The target was the TfoX/Sxy family protein from Flavobacterium frigidarium: MPYNELLSIRITTILLENNCSFKEKKMFGGITFMINDKMCIGAMQDVIMLRVLPEFYDALLEENDVRPMDFIGRITAGFVYIDAEGFKAERQLKRWVAHGLDFA

The starting binder was this nanobody, numbered sequentially along its chain: QVQLVESGGGLVQAGGSLRLSCAASGYISNILMTGWFRQAPGKEREGVAAMITVDGSTLYADSVKGRFTISRDKGKNTVYLQMDSLKPEDTATYYCAALVDVSGRRFERQWGQGTQVTVSS

A model of the two together, with the target as the first chain:
């Protein structure tokens, strides 16, 4: 399954700029960035899979480009998709990466 | 795409224990999470526990914290639910479910057929 190489390079660049230690793992038709041995950010084909702190979850879901990754209700609160319109600009992507870093 | 087969249900007295198993087959590399749901008669299906495949982290409903433990056998693609200190209110059909990547753009839930757990007083 293909993953978005350009998106993964963009995320890697931001993580390096933040002096973040991370590991990449190819999973689920995408690539995930493991920080502190936890999945934090995933680059899928045209979406980002993101873990966010529970206190920001509800507010982030009000944003146009953010959708819940609903599995078993509130137990899985903190997992969201970010649609491609939400990370076209680098400042947008940096914001999402910052949320993932705060989770880690 | 993914098949999930539950086993381990049965009848047990209050205070007892059971271990449920969920064996996954098919495109299992596409599973992000595996979890357990339950549905008691006359109630809505509710999430019980989940495990994130890539890092093994676990999530629990408040009603089962401290009593239920989700675990896995990574080599056999099997997820377990150890249920201790069972109460009559835990009586339900228990379903395994997986959140599966089907398109590279979104995840979908896929369900097992369910296994009955009955806790008598």
């Amino acid at each position: 399954m293909p993953y978005n190489e350009l998106l993964s390079i963009r995320i890697t660049t931001i993580l390096l700029e933040n002096n973040c230690s991370f590991k990449e793992k190819k999973m689920f038709g995408g690539i995930t960035f493991m920080i502190n041995d936890k999945m934090c950010i995933g680059a899928m084909q045209d979406v980002i899979m993101l873990r966010v702190l529970p206190e920001f979850y509800d507010a982030l879901l009000e944003e146009n480009d953010v959708r819940p990754m609903d599995f078993i209700g509130r137990i899985t609160a903190g997992f969201v998709y970010i649609d491609a319109e939400g990370f076209k600009a680098e400042r947008q992507l940096k914001r999402w990466v910052a949320h993932g870093l705060d989770f880690a | 795409q993914v098949q999930l087969v539950e086993s381990g249900g049965g009848l047990v007295q209050a205070g007892g224990s059971l271990r449920l198993s969920c064996a996954a087959s098919g495109y299992i590399s596409n599973i992000l999470m595996t979890g357990w749901f339950r549905q008691a008669p006359g109630k809505e299906r509710e999430g019980v526990a989940a495990m994130i495949t890539v890092d093994g982290s676990t999530l629990y409903a408040d009603s089962v914290k401290g009593r239920f433990t989700i675990s896995r056998d990574k080599g056999k693609n099997t997820v377990y639910l150890q249920m201790d200190s069972l109460k009559p209110e835990d009586t339900a059909t228990y379903y395994c479910a997986a959140l599966v990547d089907v398109s590279g753009r979104r995840f979908e839930r896929q369900w097992g057929q369910g296994t009955q757990v009955t806790v008598s007083s």

All the structures and outcomes we'll discuss came from computation, not from experiment.

## Candidate 1: F107K

The predicted effect of F107K on binding, judged against the starting design, was a reduction. In the binder's CDR3 loop, Phe107 had nestled among the target's Phe28, Met44, Met49, Met69 and Tyr81, its backbone hydrogen-bonded to that tyrosine. Lysine kept only a contact with Tyr81, without the bond. A charged chain probably suited this greasy patch poorly.

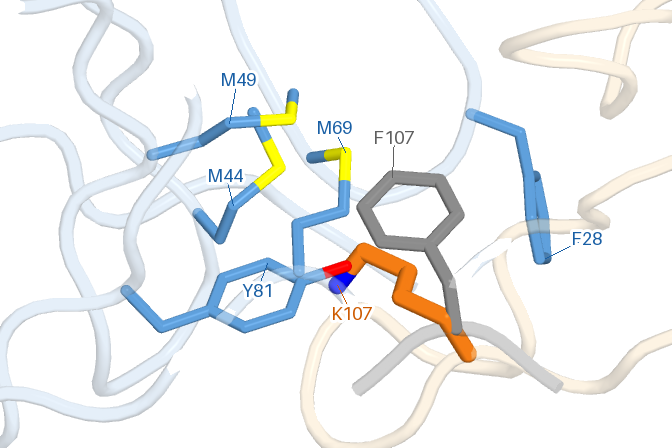
F107K, with the old side chain gray, the new one orange, and target Phe28, Met44, Met49, Met69 and Tyr81 blue. In every panel, a dashed line is a polar contact in that particular model; the text goes by what most predictions agree on, which may be fewer bonds.

## Candidate 2: F107I

The F107I variant was predicted to be a worse binder than the starting design. It could not be placed reliably on the target, so we had no contacts to read. Isoleucine is hydrophobic too, which suggested that the ring's size or flatness mattered.

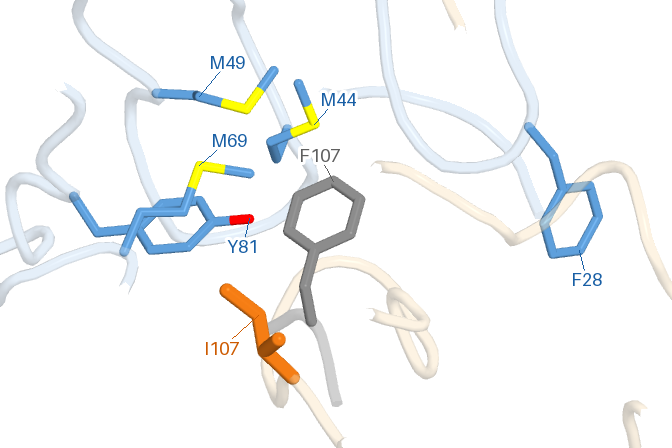
F107I among target Phe28, Met44, Met49, Met69 and Tyr81.

## Candidate 3: D55N

In the D55N variant, the modelled interaction was greatly weakened. Asp55, in CDR2, had touched target Lys38, hydrogen-bonded to the backbone of target Met39 and formed a salt bridge with target Arg51. Asparagine, similar in shape but neutral, left the binding geometry uncertain, so the charge was probably important.

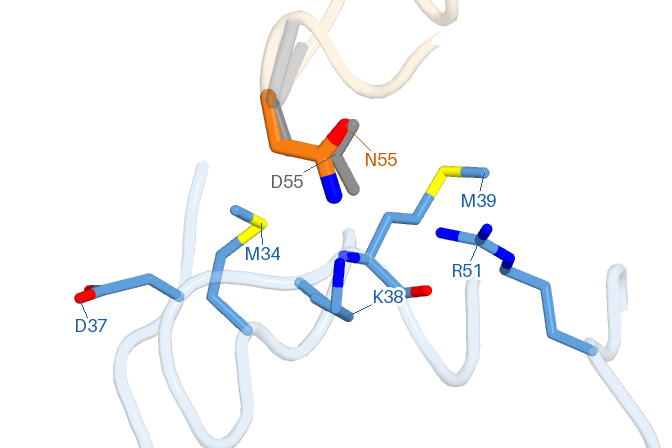
D55N laid onto the earlier design's pose, near target Lys38, Met39 and Arg51.

## Candidate 4: D101I

When the binder carried D101I, its predicted affinity fell. Asp101, in CDR3, had rested against target Phe28, whereas isoleucine met target Met27 and Met44. The binder's Leu32 and Phe107 also lost Phe28, though its Asn30 reached it, and Phe107 lost its hydrogen bond. That wider disturbance may have been the cost.

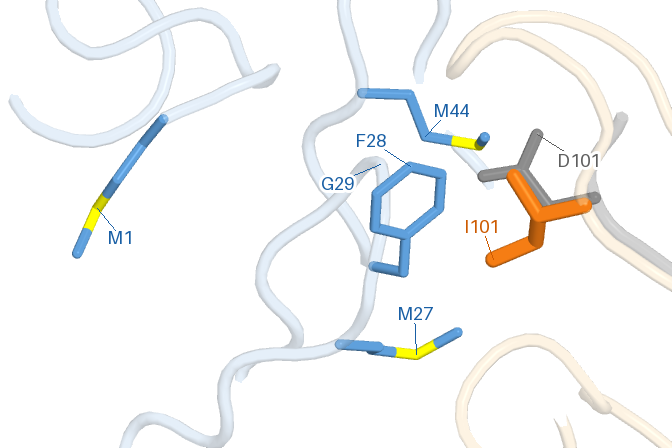
D101I near target Met27, Phe28 and Met44.

## Candidate 5: D55W

With D55W, the target was predicted to be held more weakly. No dependable arrangement of the complex emerged. Tryptophan offered a large surface, but presumably could not replace aspartate's salt bridge to target Arg51.

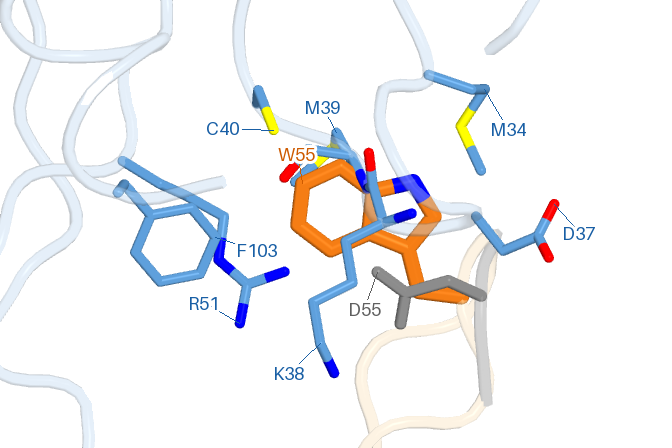
D55W laid onto the earlier design's pose, near target Lys38, Met39 and Arg51.

## Candidate 6: R109V

When R109V was applied, computed binding went down. Valine at this CDR3 position still touched target Phe71, but its side chain could not make arginine's hydrogen bond to that residue's backbone. This loss may explain the drop, although contacts also shifted around the binder's Leu32.

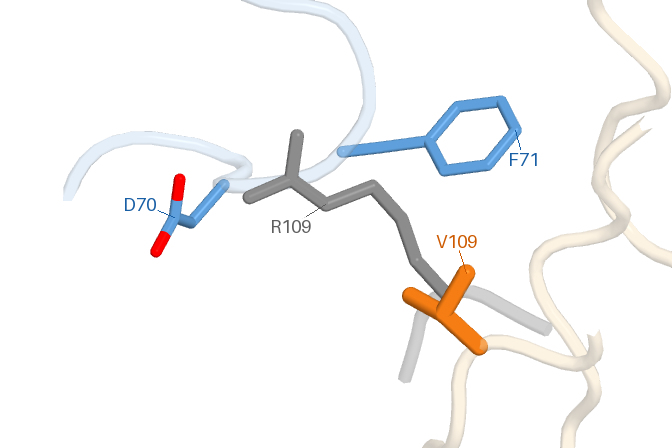
R109V beside target Asp70 and Phe71.

## Candidate 7: A97Y

The predicted effect of A97Y on binding was a large reduction. Ala97, at the base of CDR3, had sat directly against target Phe71. With tyrosine, the binder's placement became uncertain, plausibly because a ring could not fit where a methyl group had been.

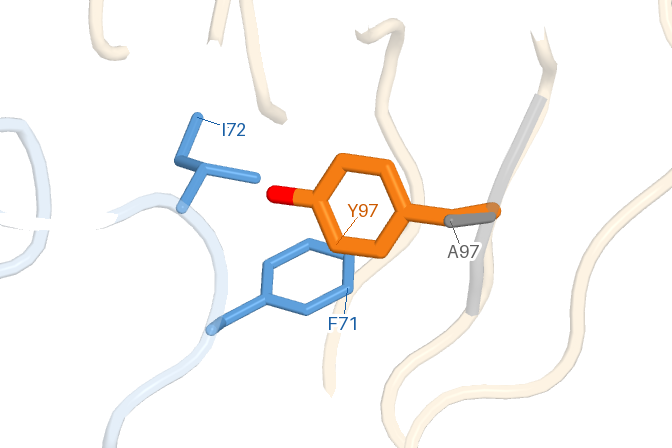
A97Y laid onto the earlier design's pose, beside target Phe71 and Ile72.

## Candidate 8: G35Y

The G35Y variant was predicted to be a far worse binder than the starting design. Gly35, in CDR1, had only grazed target Phe71, and the variant gave no trustworthy complex. Again, a bulky side chain may have taken space that Phe71 needed.

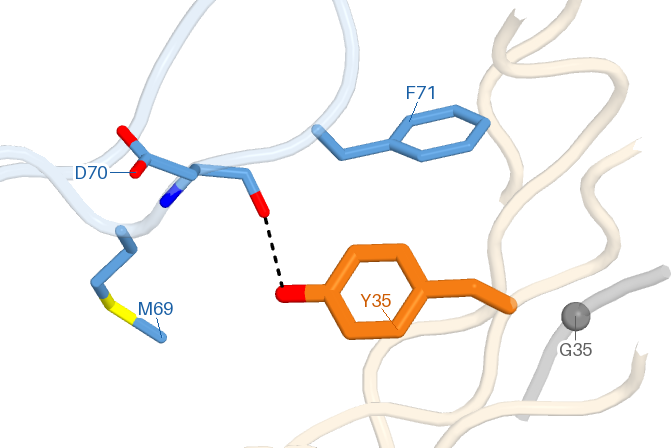
G35Y near target Met69, Asp70 and Phe71.

## Candidate 9: D55Y

In the D55Y variant, the modelled interaction was weakened, and the binder's position was unresolved. Like asparagine and tryptophan, tyrosine removed the negative charge facing target Arg51. That was the likely common cause, though it did not explain why asparagine fared worst.

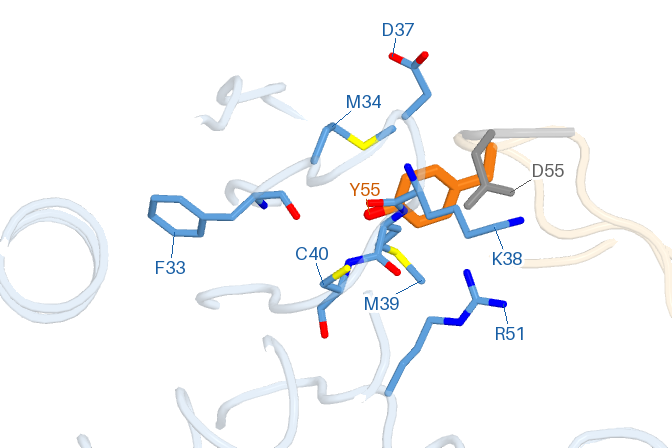
D55Y laid onto the earlier design's pose, near target Lys38, Met39 and Arg51.

## Candidate 10: T34M

When the binder carried T34M, its predicted affinity rose. At this CDR1 position, threonine and methionine both merely brushed target Phe71, so the contacts did not explain the gain. The mutation was kept, giving us a new best design so far.

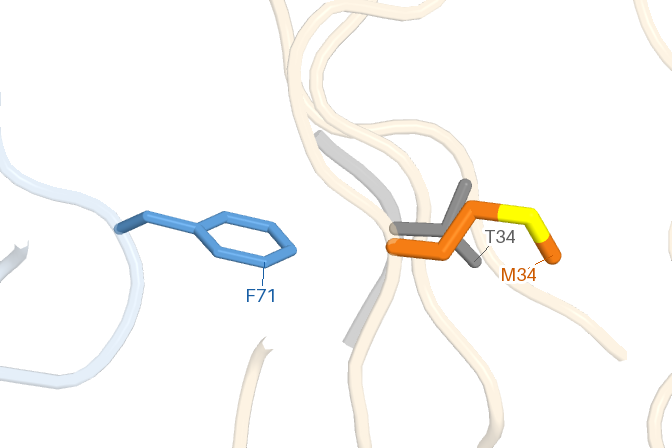
The binder's T34M near target Phe71.

## Candidate 11: D101L

With D101L added, the target was predicted to be held about as tightly as with T34M alone. Leucine preserved aspartate's contact with target Phe28, while the binder's Arg105 slipped off target Gln45. A greasier side chain apparently bought nothing here, and Asp101 stayed.

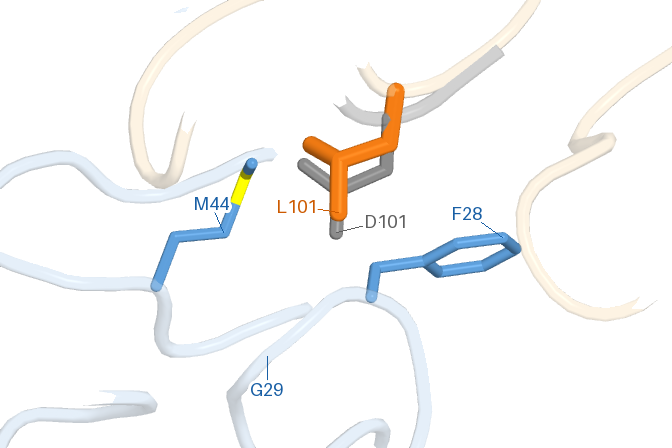
D101L beside target Phe28, Gly29 and Met44.

## Candidate 12: F107V

When F107V was applied to the best design so far, computed binding went down. Valine reached target Met69 and Tyr81 but not Phe28, Met44 or Met49, and the backbone hydrogen bond disappeared. Together with lysine and isoleucine, it suggested that this patch needed a broad aromatic ring.

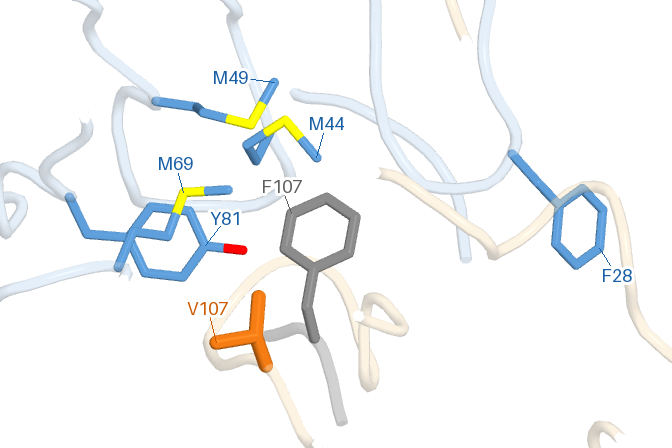
F107V among target Phe28, Met44, Met49, Met69 and Tyr81.

## Candidate 13: S57D

The predicted effect of S57D on binding, judged against the T34M design, was an improvement. Ser57, in CDR2, had hydrogen-bonded to target Arg51, whereas aspartate formed salt bridges with target Lys38 and Arg51. This basic patch apparently welcomed another acid beside the binder's Asp55, and S57D was carried forward.

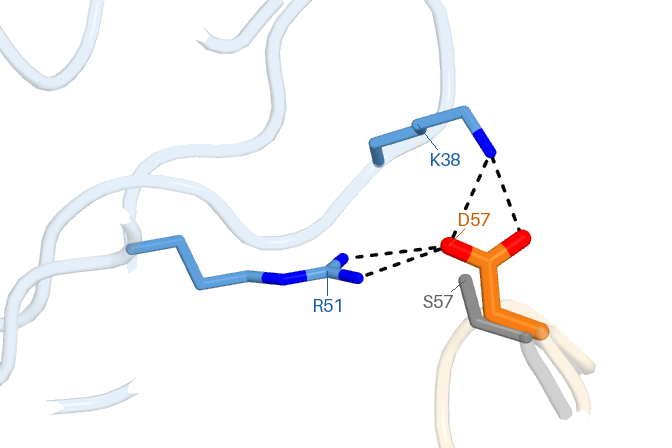
S57D facing target Lys38 and Arg51.

## Candidate 14: G104N+R106Y

The G104N+R106Y variant was predicted to be a better binder than the best design so far. In CDR3, Asn104 retained glycine's backbone hydrogen bond with target Gln45, added contacts with target Phe28 and Gly29, and hydrogen-bonded to the latter's backbone. Tyr106 leaned on target Tyr81, which arginine had hardly reached, while the binder's Leu32 lost target Met49.

Replacing arginine also removed a positive charge that had started out near target Arg67, perhaps easing repulsion. Neither mutation was tried alone, so we could not divide the credit. Both were kept.

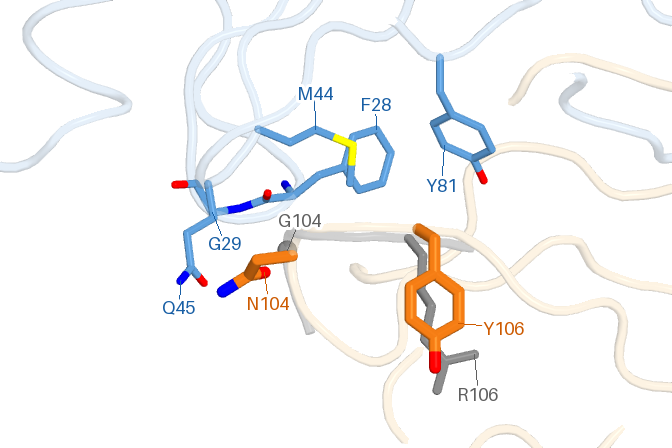
G104N+R106Y with target Phe28, Gly29, Gln45 and Tyr81.

## Candidate 15: D101A

In the D101A variant of that new design, the modelled interaction was weakened. Alanine still touched target Phe28, but the binder's Asn104 lost its contact there and its bond to target Gly29, engaging target Gln45 further instead. The binder's Val54 also left target Lys25. Asp101 may have helped hold CDR3 in shape.

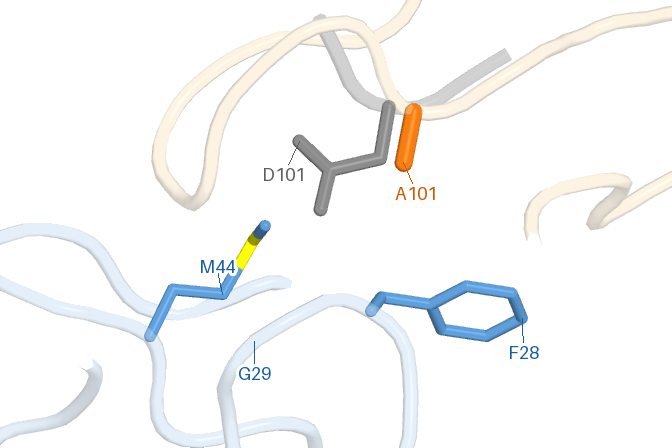
D101A beside target Phe28, Gly29 and Met44.

## Candidate 16: I52D+L99M

When the binder carried I52D+L99M, its predicted affinity fell sharply. In CDR2, Asp52 traded isoleucine's hydrophobic contact with target Phe79 for a salt bridge with target Arg51. In CDR3, Met99 kept leucine's contact with target Phe71 but lost target Met69. The binder's Asn104 and Val54 suffered the same losses as with D101A. The lost contacts probably outweighed the new bridge, though neither mutation could be singled out.

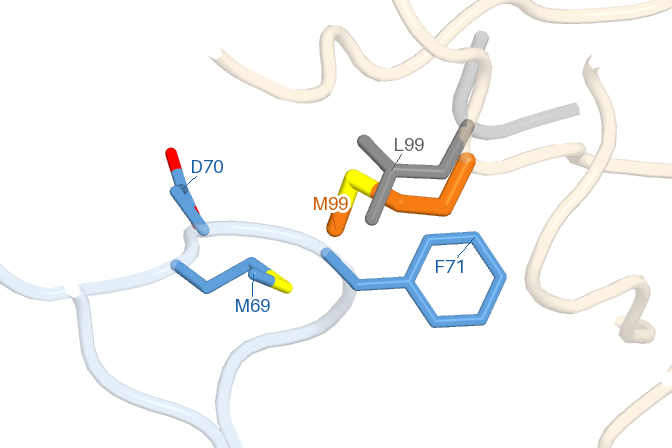
L99M near target Met69, Asp70 and Phe71.

## Candidate 17: D101L revisited

With D101L added to the best design so far, the target was predicted to be held more weakly. Leucine again touched target Phe28, but the binder's Asn104 lost that residue and its bond to target Gly29, and the binder's Val54 lost target Lys25. The mutation may have been neutral earlier because Asn104 was not yet there to be disturbed.

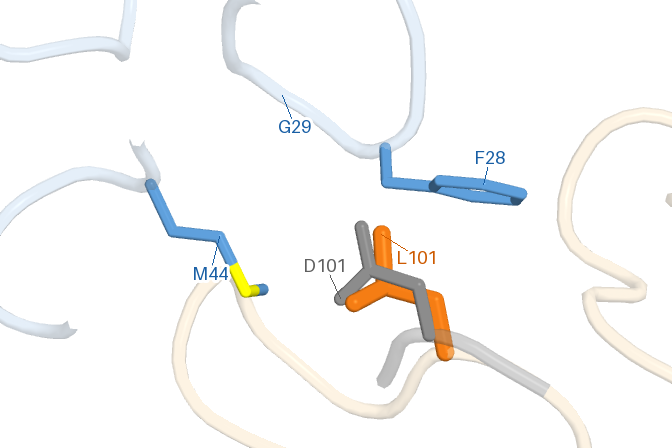
D101L with target Phe28, Gly29 and Met44.

## What this target wanted

The best design overall carried T34M+S57D+G104N+R106Y and was predicted to bind far better than the start: QVQLVESGGGLVQAGGSLRLSCAASGYISNILMMGWFRQAPGKEREGVAAMITVDGDTLYADSVKGRFTISRDKGKNTVYLQMDSLKPEDTATYYCAALVDVSNRYFERQWGQGTQVTVSS

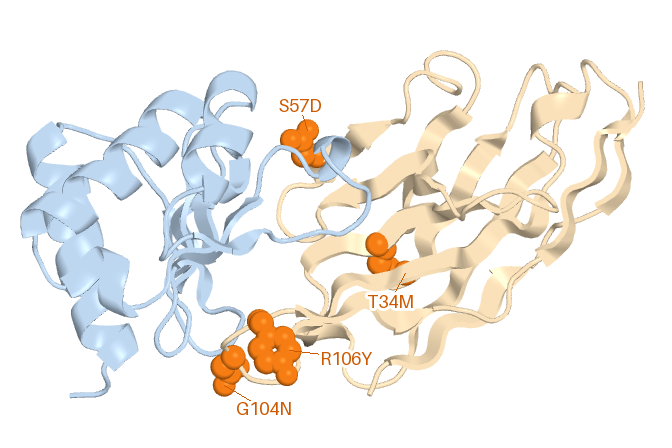
The final complex, with the target pale blue, the binder pale orange and the mutated side chains as orange spheres.

So what should we take away? The predictions favored an aromatic ring at binder position 107, against the target's methionine-rich patch. Around target Phe71, they favored a hydrophobic cradle of the binder's Met33, Phe37, Ala50 and Leu99, with small residues at 35 and 97 and a hydrogen-bonding arginine at 109. The binder's Leu32, Ile52, Val54 and Leu59 supplied further hydrophobic contact.

They also favored acids at binder positions 55 and 57, facing target Lys38 and Arg51, and the CDR3 pairing of Asn104 and Tyr106 with Asp101 retained. Between that pair, Arg105 kept its salt bridge to target Asp46. Methionine at binder position 34 was preferred for reasons that stayed unclear.

The changes to avoid in the binder, by these predictions, were removing the ring at 107, neutralizing 55, crowding 35 or 97, shortening 109 to valine, and combining I52D with L99M.